A helical minibinder against the growth inhibitor PemK

A tyrosine stands out from one of the strands of the growth inhibitor PemK from Hyphomicrobiales, sharing a largely nonpolar patch with a histidine and several aliphatic side chains. A target helix borders the patch, and arginines and lysines lie around its edge.

The target sequence is MTTDQFKEGHVVEYSYLWKWQAELDRTEGEKDRPACVAMMIKDSVRNLTHLVILPISGTPPKSDQIAIEIPLLELKRAGLTEAKRGWITVSEYNYDILERSWDFPINRPPLGRFSRPFLKQIQSAVLPTIRGKTGRVDRTM

The starting binder is NEEEEFMEYLELIIEILMEPEGKESIRDSPKMYKQLMEELKKISSGLSQEEKVKKIYEIFDKILAEN

That tyrosine is the target's Y95. The binder lays helix 1 across the patch, with L12, I13, I16 and L17 turned toward it, while glutamates on the same helix pair with the target's K120, R131, R136 and R46. Binder helix 4 meets the target's stretch from M40 to R46. All the structures and outcomes here come from computation, and none has been measured. Each variant is made from, and compared with, the best design so far, called the reference. Swaps always refer to the binder.

1. I16→M ranks worse than the starting design, which stays the reference. From helix 1, the isoleucine fits against the target's I41, H50, V52, Y95 and I130. Methionine still reaches V52, Y95 and I130 but lets go of I41 and H50, which suggests that a flexible, unbranched chain fills this space less well than a compact, branched one.

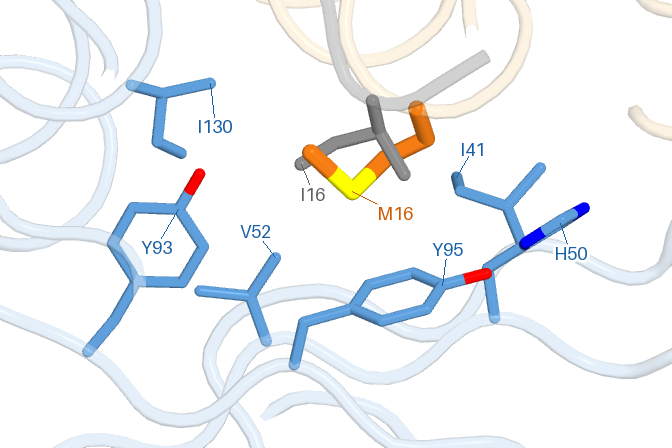
I16→M, with the old side chain in gray, the new one in orange, and the target's I41, H50, V52, Y93, Y95 and I130 in blue. Throughout, dashed lines are the polar contacts of just the one model drawn; the text counts only contacts that most of the models share.

2. E15→M + I16→W is computed to be strongly unfavorable and is dropped. In the reference, E15 lies against the target's I130 and R131, and I16 sits in the patch around Y95. The variant has no reliable placement on the target, so there are no new contacts to read. Crowding by the large indole is plausible, but the two swaps cannot be separated.

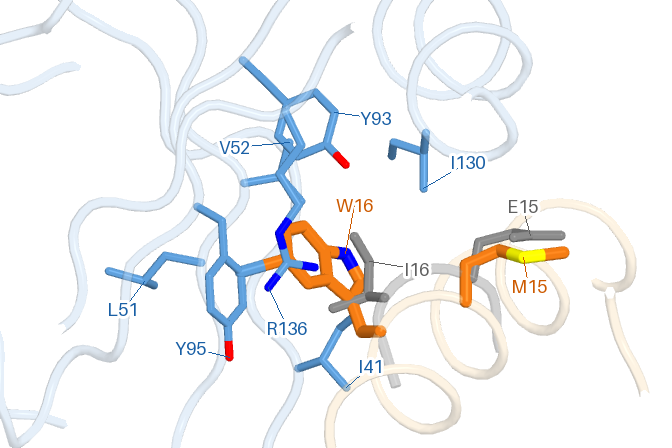
E15→M + I16→W, shown with target residues including I41, V52, Y95, I130 and R136.

3. P20→F ranks better and becomes the reference. The proline, late in helix 1, only grazes the target's Y95 and R136, whereas phenylalanine settles against R46, L48 and H50. The likely benefit is that the ring covers surface the proline cannot reach, extending the binder's nonpolar face by a helical turn. Removing a proline may also steady the helix.

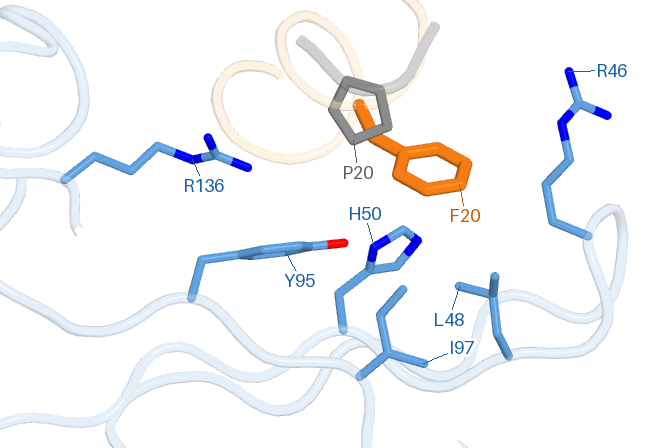
P20→F among the target's R46, L48, H50, Y95, I97 and R136.

4. L12→I is computed to be favorable and is carried forward with F20. Isoleucine keeps the leucine's contacts with the target's M39, Q123 and L127 and adds I130. Elsewhere, binder E5 and E8 come to rest against the target's K120 and S124, respectively, while binder K54 leaves the target's V45. The two side chains are isomers, so the gain probably comes from shape, with the branch closer to the backbone seating helix 1 more snugly.

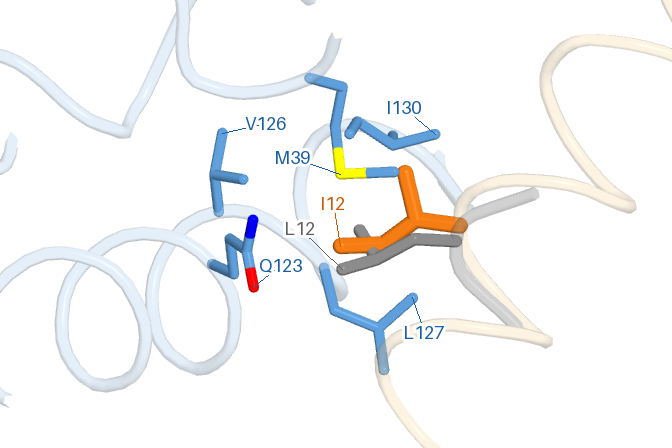
L12→I beside the target's M39, Q123, V126, L127 and I130.

5. F20→K ranks far worse, so phenylalanine stays. Lysine retains the target's H50 but gives up R46 and L48. Binder E15 also comes off the target's I130, and binder Y57 off V45. A thin, charged chain seems a poor substitute for a broad ring here, and its positive charge may be unwelcome near R46.

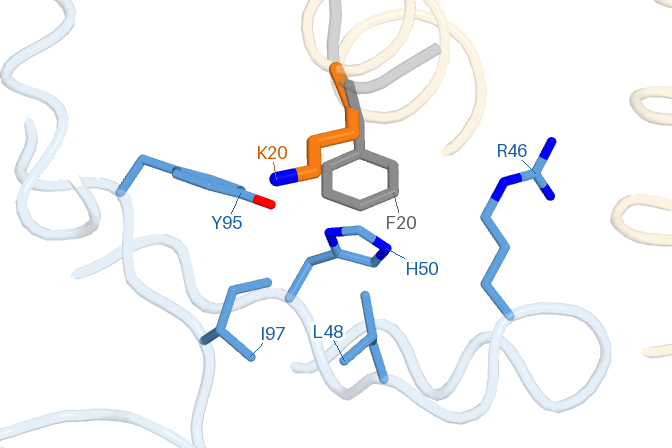
F20→K with the target's R46, L48, H50, Y95 and I97.

6. I16→M, now in a binder carrying I12 and F20, ranks far worse. The reference isoleucine touches the target's I41, H50, V52 and Y95, and with methionine the complex can no longer be modelled with confidence. The direction matches variant 1 but the penalty is larger, a reminder that the cost of a swap can depend on the surrounding sequence.

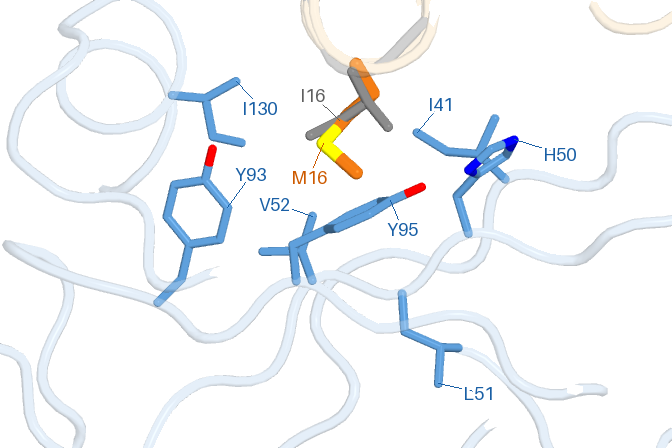
I16→M, with target residues including I41, H50, V52, Y95 and I130.

7. Y57→E is computed to be unfavorable. On helix 4, the tyrosine hydrogen-bonds to the target's D43 and leans on D43 and V45. Glutamate finds hydrogen bonds to the side chain and backbone of the target's S44, but it loses V45 and puts a negative charge next to D43. That repulsion and the missing ring probably outweigh the new bonds.

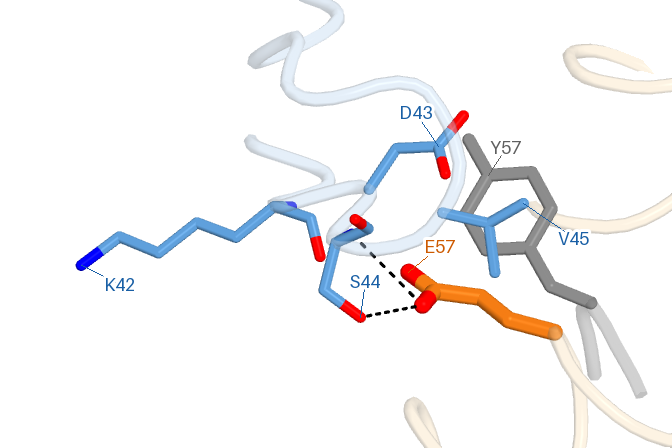
Y57→E near the target's K42, D43, S44 and V45, with the old binder superimposed on the new pose.

8. With E15→Q + E50→R, the design ranks far worse. Glutamine at 15 stays on the target's R131 but loses I130, and arginine at 50, on helix 4, finds no lasting partner where glutamate touched the target's S44. Binder E5, E8 and Y57 lose their packing against K120, S124 and V45, respectively, although F20 picks up the target's I97. The changes spread across the interface, and neither swap can be blamed alone.

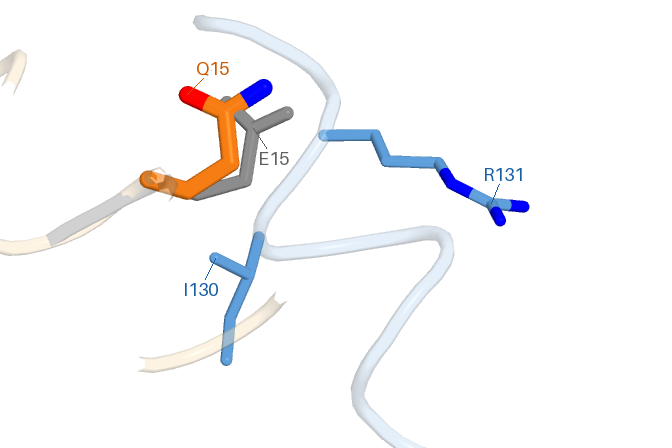
E15→Q beside the target's I130 and R131.

9. L17→T + R27→E is computed to be strongly unfavorable. Threonine gives up the leucine's contact with the target's H50. On helix 2, R27 only brushes the target's R131 and K133, and glutamate forms no stable pair with either, despite its complementary charge. Binder Y57 also slips off the target's V45. Lost cover over H50 and threonine's weaker helix preference are possible causes, though the share of each swap is unknown.

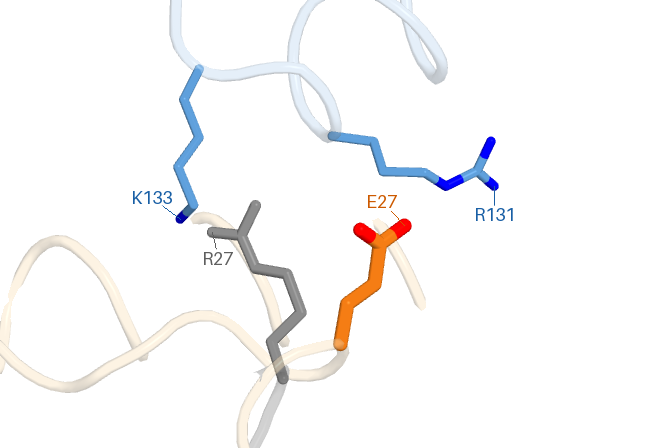
R27→E with the target's R131 and K133.

10. E11→K ranks about the same, and the reference keeps its glutamate. Both side chains lie against the target's L127. The salt bridge from position 11 to the target's R131 disappears, but binder E15 now pairs with that arginine and binder Y33 hydrogen-bonds to it. This exchange of partners may be why a full charge reversal is tolerated.

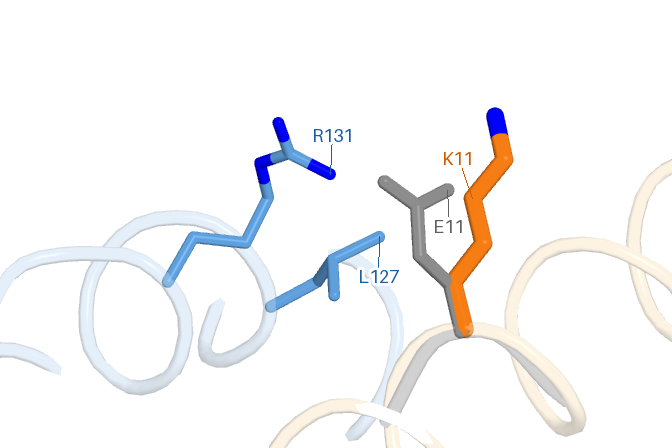
E11→K next to the target's L127 and R131.

11. E19→L ranks worse. Leucine rests on the target's R136, as glutamate does, while binder E24 gains a salt bridge to the target's K133 and binder Y57 loses V45. The local contacts do little to explain the result. An acid may simply suit the neighborhood of R136 better, even though it makes no salt bridge there in the current reference.

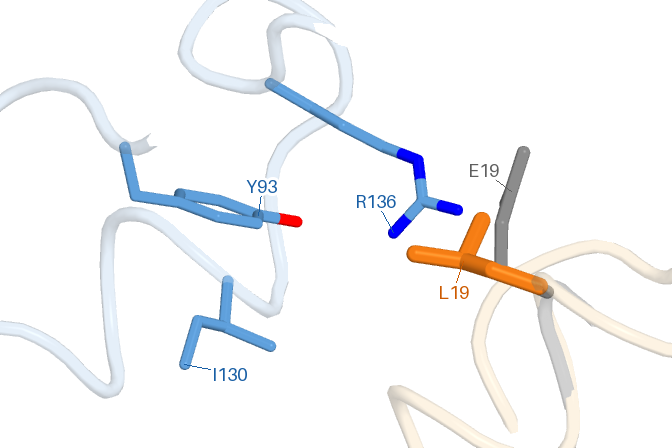
E19→L with the target's Y93, I130 and R136.

12. I12→V is computed to be highly unfavorable. Valine holds on to the target's M39, L127 and I130 but falls short of Q123, and binder E8 no longer nestles against S124. Valine branches just as isoleucine does and is only one carbon smaller. Taken with variant 4, this suggests that position 12 needs reach as well as shape.

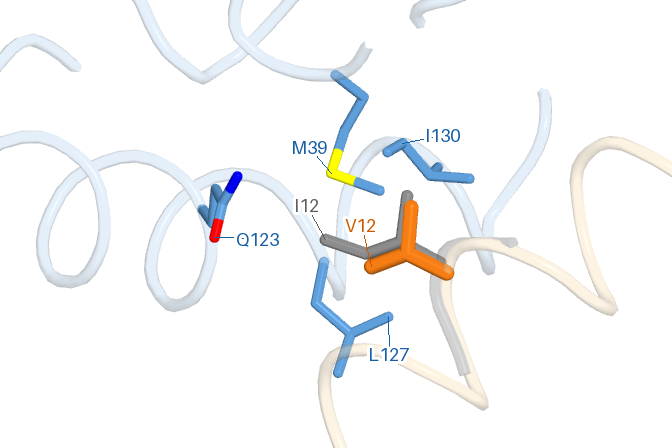
I12→V among the target's M39, Q123, L127 and I130.

13. E19→W + E21→D ranks far worse. Tryptophan spreads from the target's R136 onto Y95 and D138, binder K23 bonds to the target's D138 and T140, and F20 adds I97. Against that, the shorter aspartate at 21 loses the salt bridge to the target's R46, and binder L17 and Y57 part from H50 and V45. New contacts evidently need not repay the loss of established ones, though which swap does the damage is unresolved.

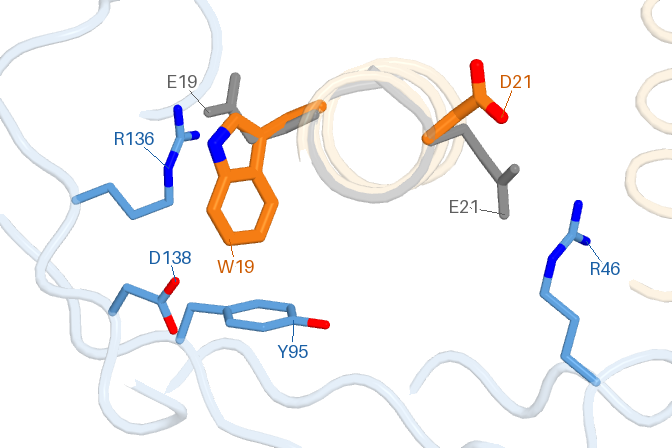
E19→W + E21→D with the target's R46, Y95, R136 and D138.

14. I13→Y is computed to be strongly unfavorable. Tyrosine keeps the contact with the target's I41 and adds a hydrogen bond to the backbone of K42, while binder L17 and R27 gain I41 and R131. Near the start of helix 1, however, E5 and E8 lose their packing against the target's K120 and S124. One reading is that the bulky ring levers the helix out of its preferred seat.

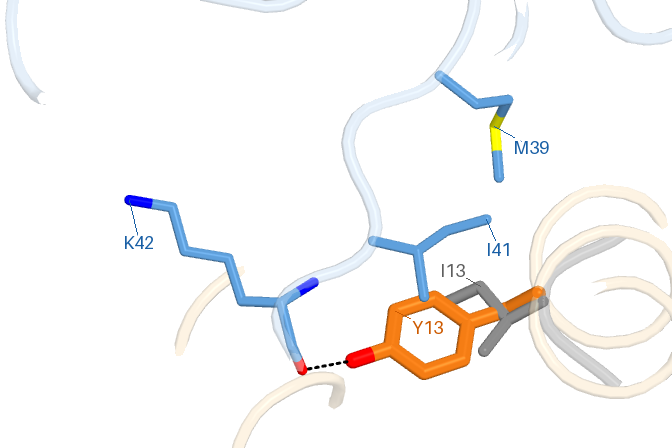
I13→Y beside the target's M39, I41 and K42.

15. I16→H ranks far worse. No dependable bound structure emerges, so what histidine does among the target's I41, H50, V52 and Y95 cannot be seen. A flat, polar ring would presumably fit badly where an aliphatic side chain sits. Along with the methionine and tryptophan variants, this points to a site that is selective for both shape and chemistry.

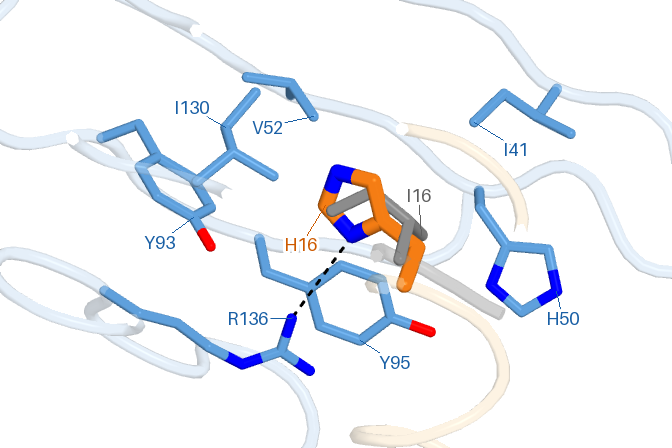
I16→H, with target residues including I41, H50, V52, Y95 and I130.

16. E50→D leaves the ranking essentially unchanged and is not kept. The shorter acid loses glutamate's contact with the target's S44 and finds no other, so that contact appears to count for little. Its loss alone is therefore unlikely to explain variant 8, although an arginine at 50 could carry a cost of its own.

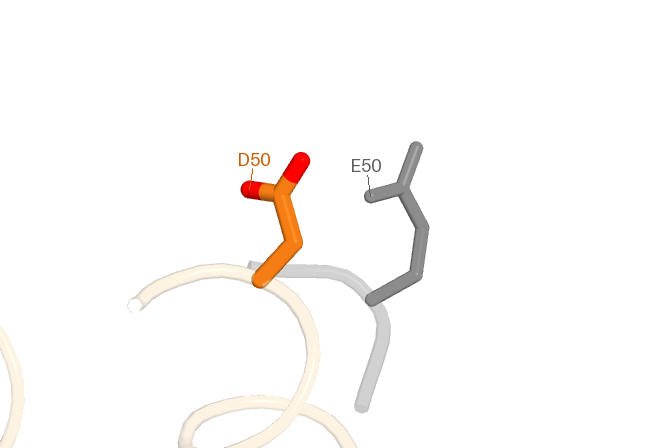
E50→D, with the old binder superimposed on the new pose and no target residue near enough to draw.

17. E8→D is computed to be highly unfavorable. The binder's E8 hydrogen-bonds to the target's S124 and lies along S124 and L127, and with aspartate the binder's position becomes too uncertain to interpret. Since the charge is conserved, the likely problem is shorter reach, perhaps with aspartate's lower helix propensity. The same small swap that is neutral at 50 is costly here.

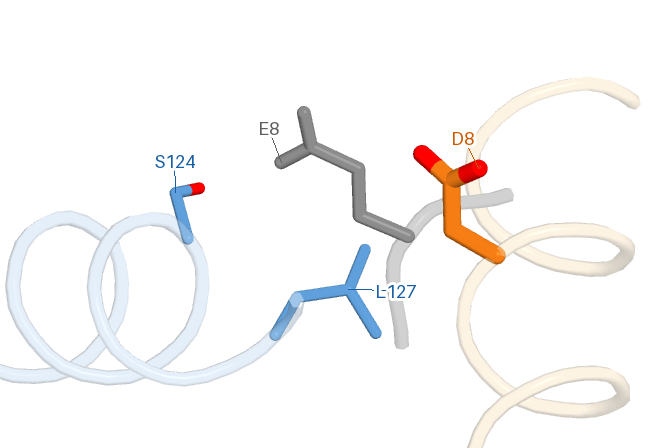
E8→D next to the target's S124 and L127.

18. I14→A + E15→L ranks better, and both swaps enter the reference. Position 14 has no persistent contact with the target before or after, and leucine at 15 touches the same target residues as glutamate, I130 and R131. Leucine may be a better match for I130 and the aliphatic stem of R131, and both new residues favor a helix, but neither swap is tested alone.

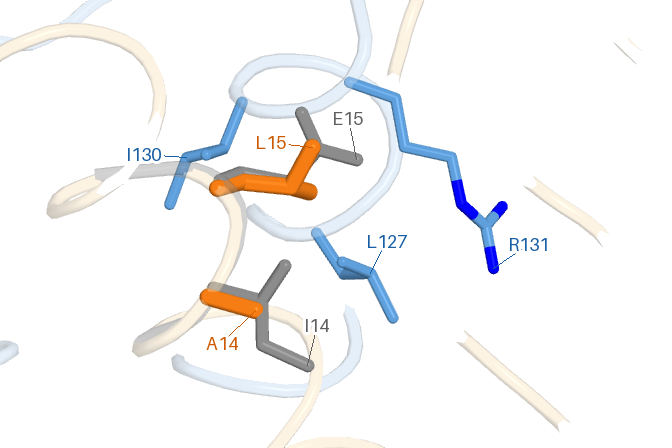
I14→A + E15→L with the target's L127, I130 and R131.

The best design overall is variant 18, which carries L12→I + I14→A + E15→L + P20→F. It ranks far better than the start, and its interface is predicted with confidence.

Its sequence is NEEEEFMEYLEIIALILMEFEGKESIRDSPKMYKQLMEELKKISSGLSQEEKVKKIYEIFDKILAEN

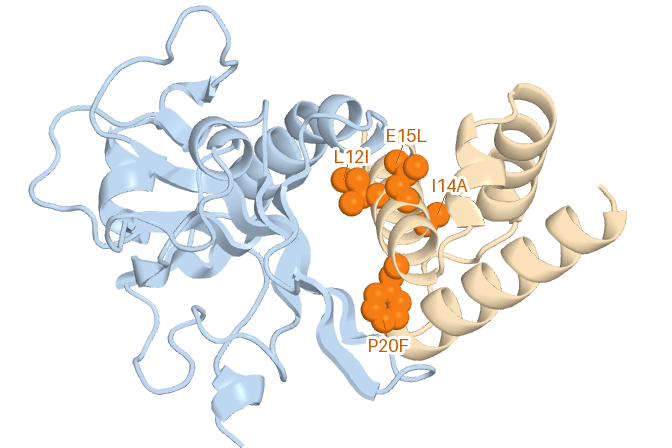
The whole final complex, with the target in pale blue, the binder in pale orange and the side chains that differ from the start as orange spheres.

The predictions favor a binder that presents a closely fitted nonpolar helix face to this target. Isoleucine is the preferred residue among those tried at 12, against the target's M39, Q123, L127 and I130, and at 16, against I41, H50, V52 and Y95. Position 13 does better with isoleucine than with tyrosine, and position 20 with a phenylalanine over the target's R46, L48 and H50. Leucines at 15 and 17 complete the face, although the evidence for them, as for alanine at 14, comes only from paired swaps.

Around that core, the predictions favor a full-length glutamate at binder position 8 for the target's S124, glutamate at 19 beside R136, and tyrosine at 57 for D43 and V45. Glutamate at 21, paired with the target's R46, is probably worth keeping too, while 11 tolerates lysine and 50 tolerates aspartate. What they disfavor is shortening 8 or 12, putting a bulky ring at 13, trading the branched side chain at 16 for a flexible or aromatic one, and placing a charge at 20 or 57 near a like charge on the target.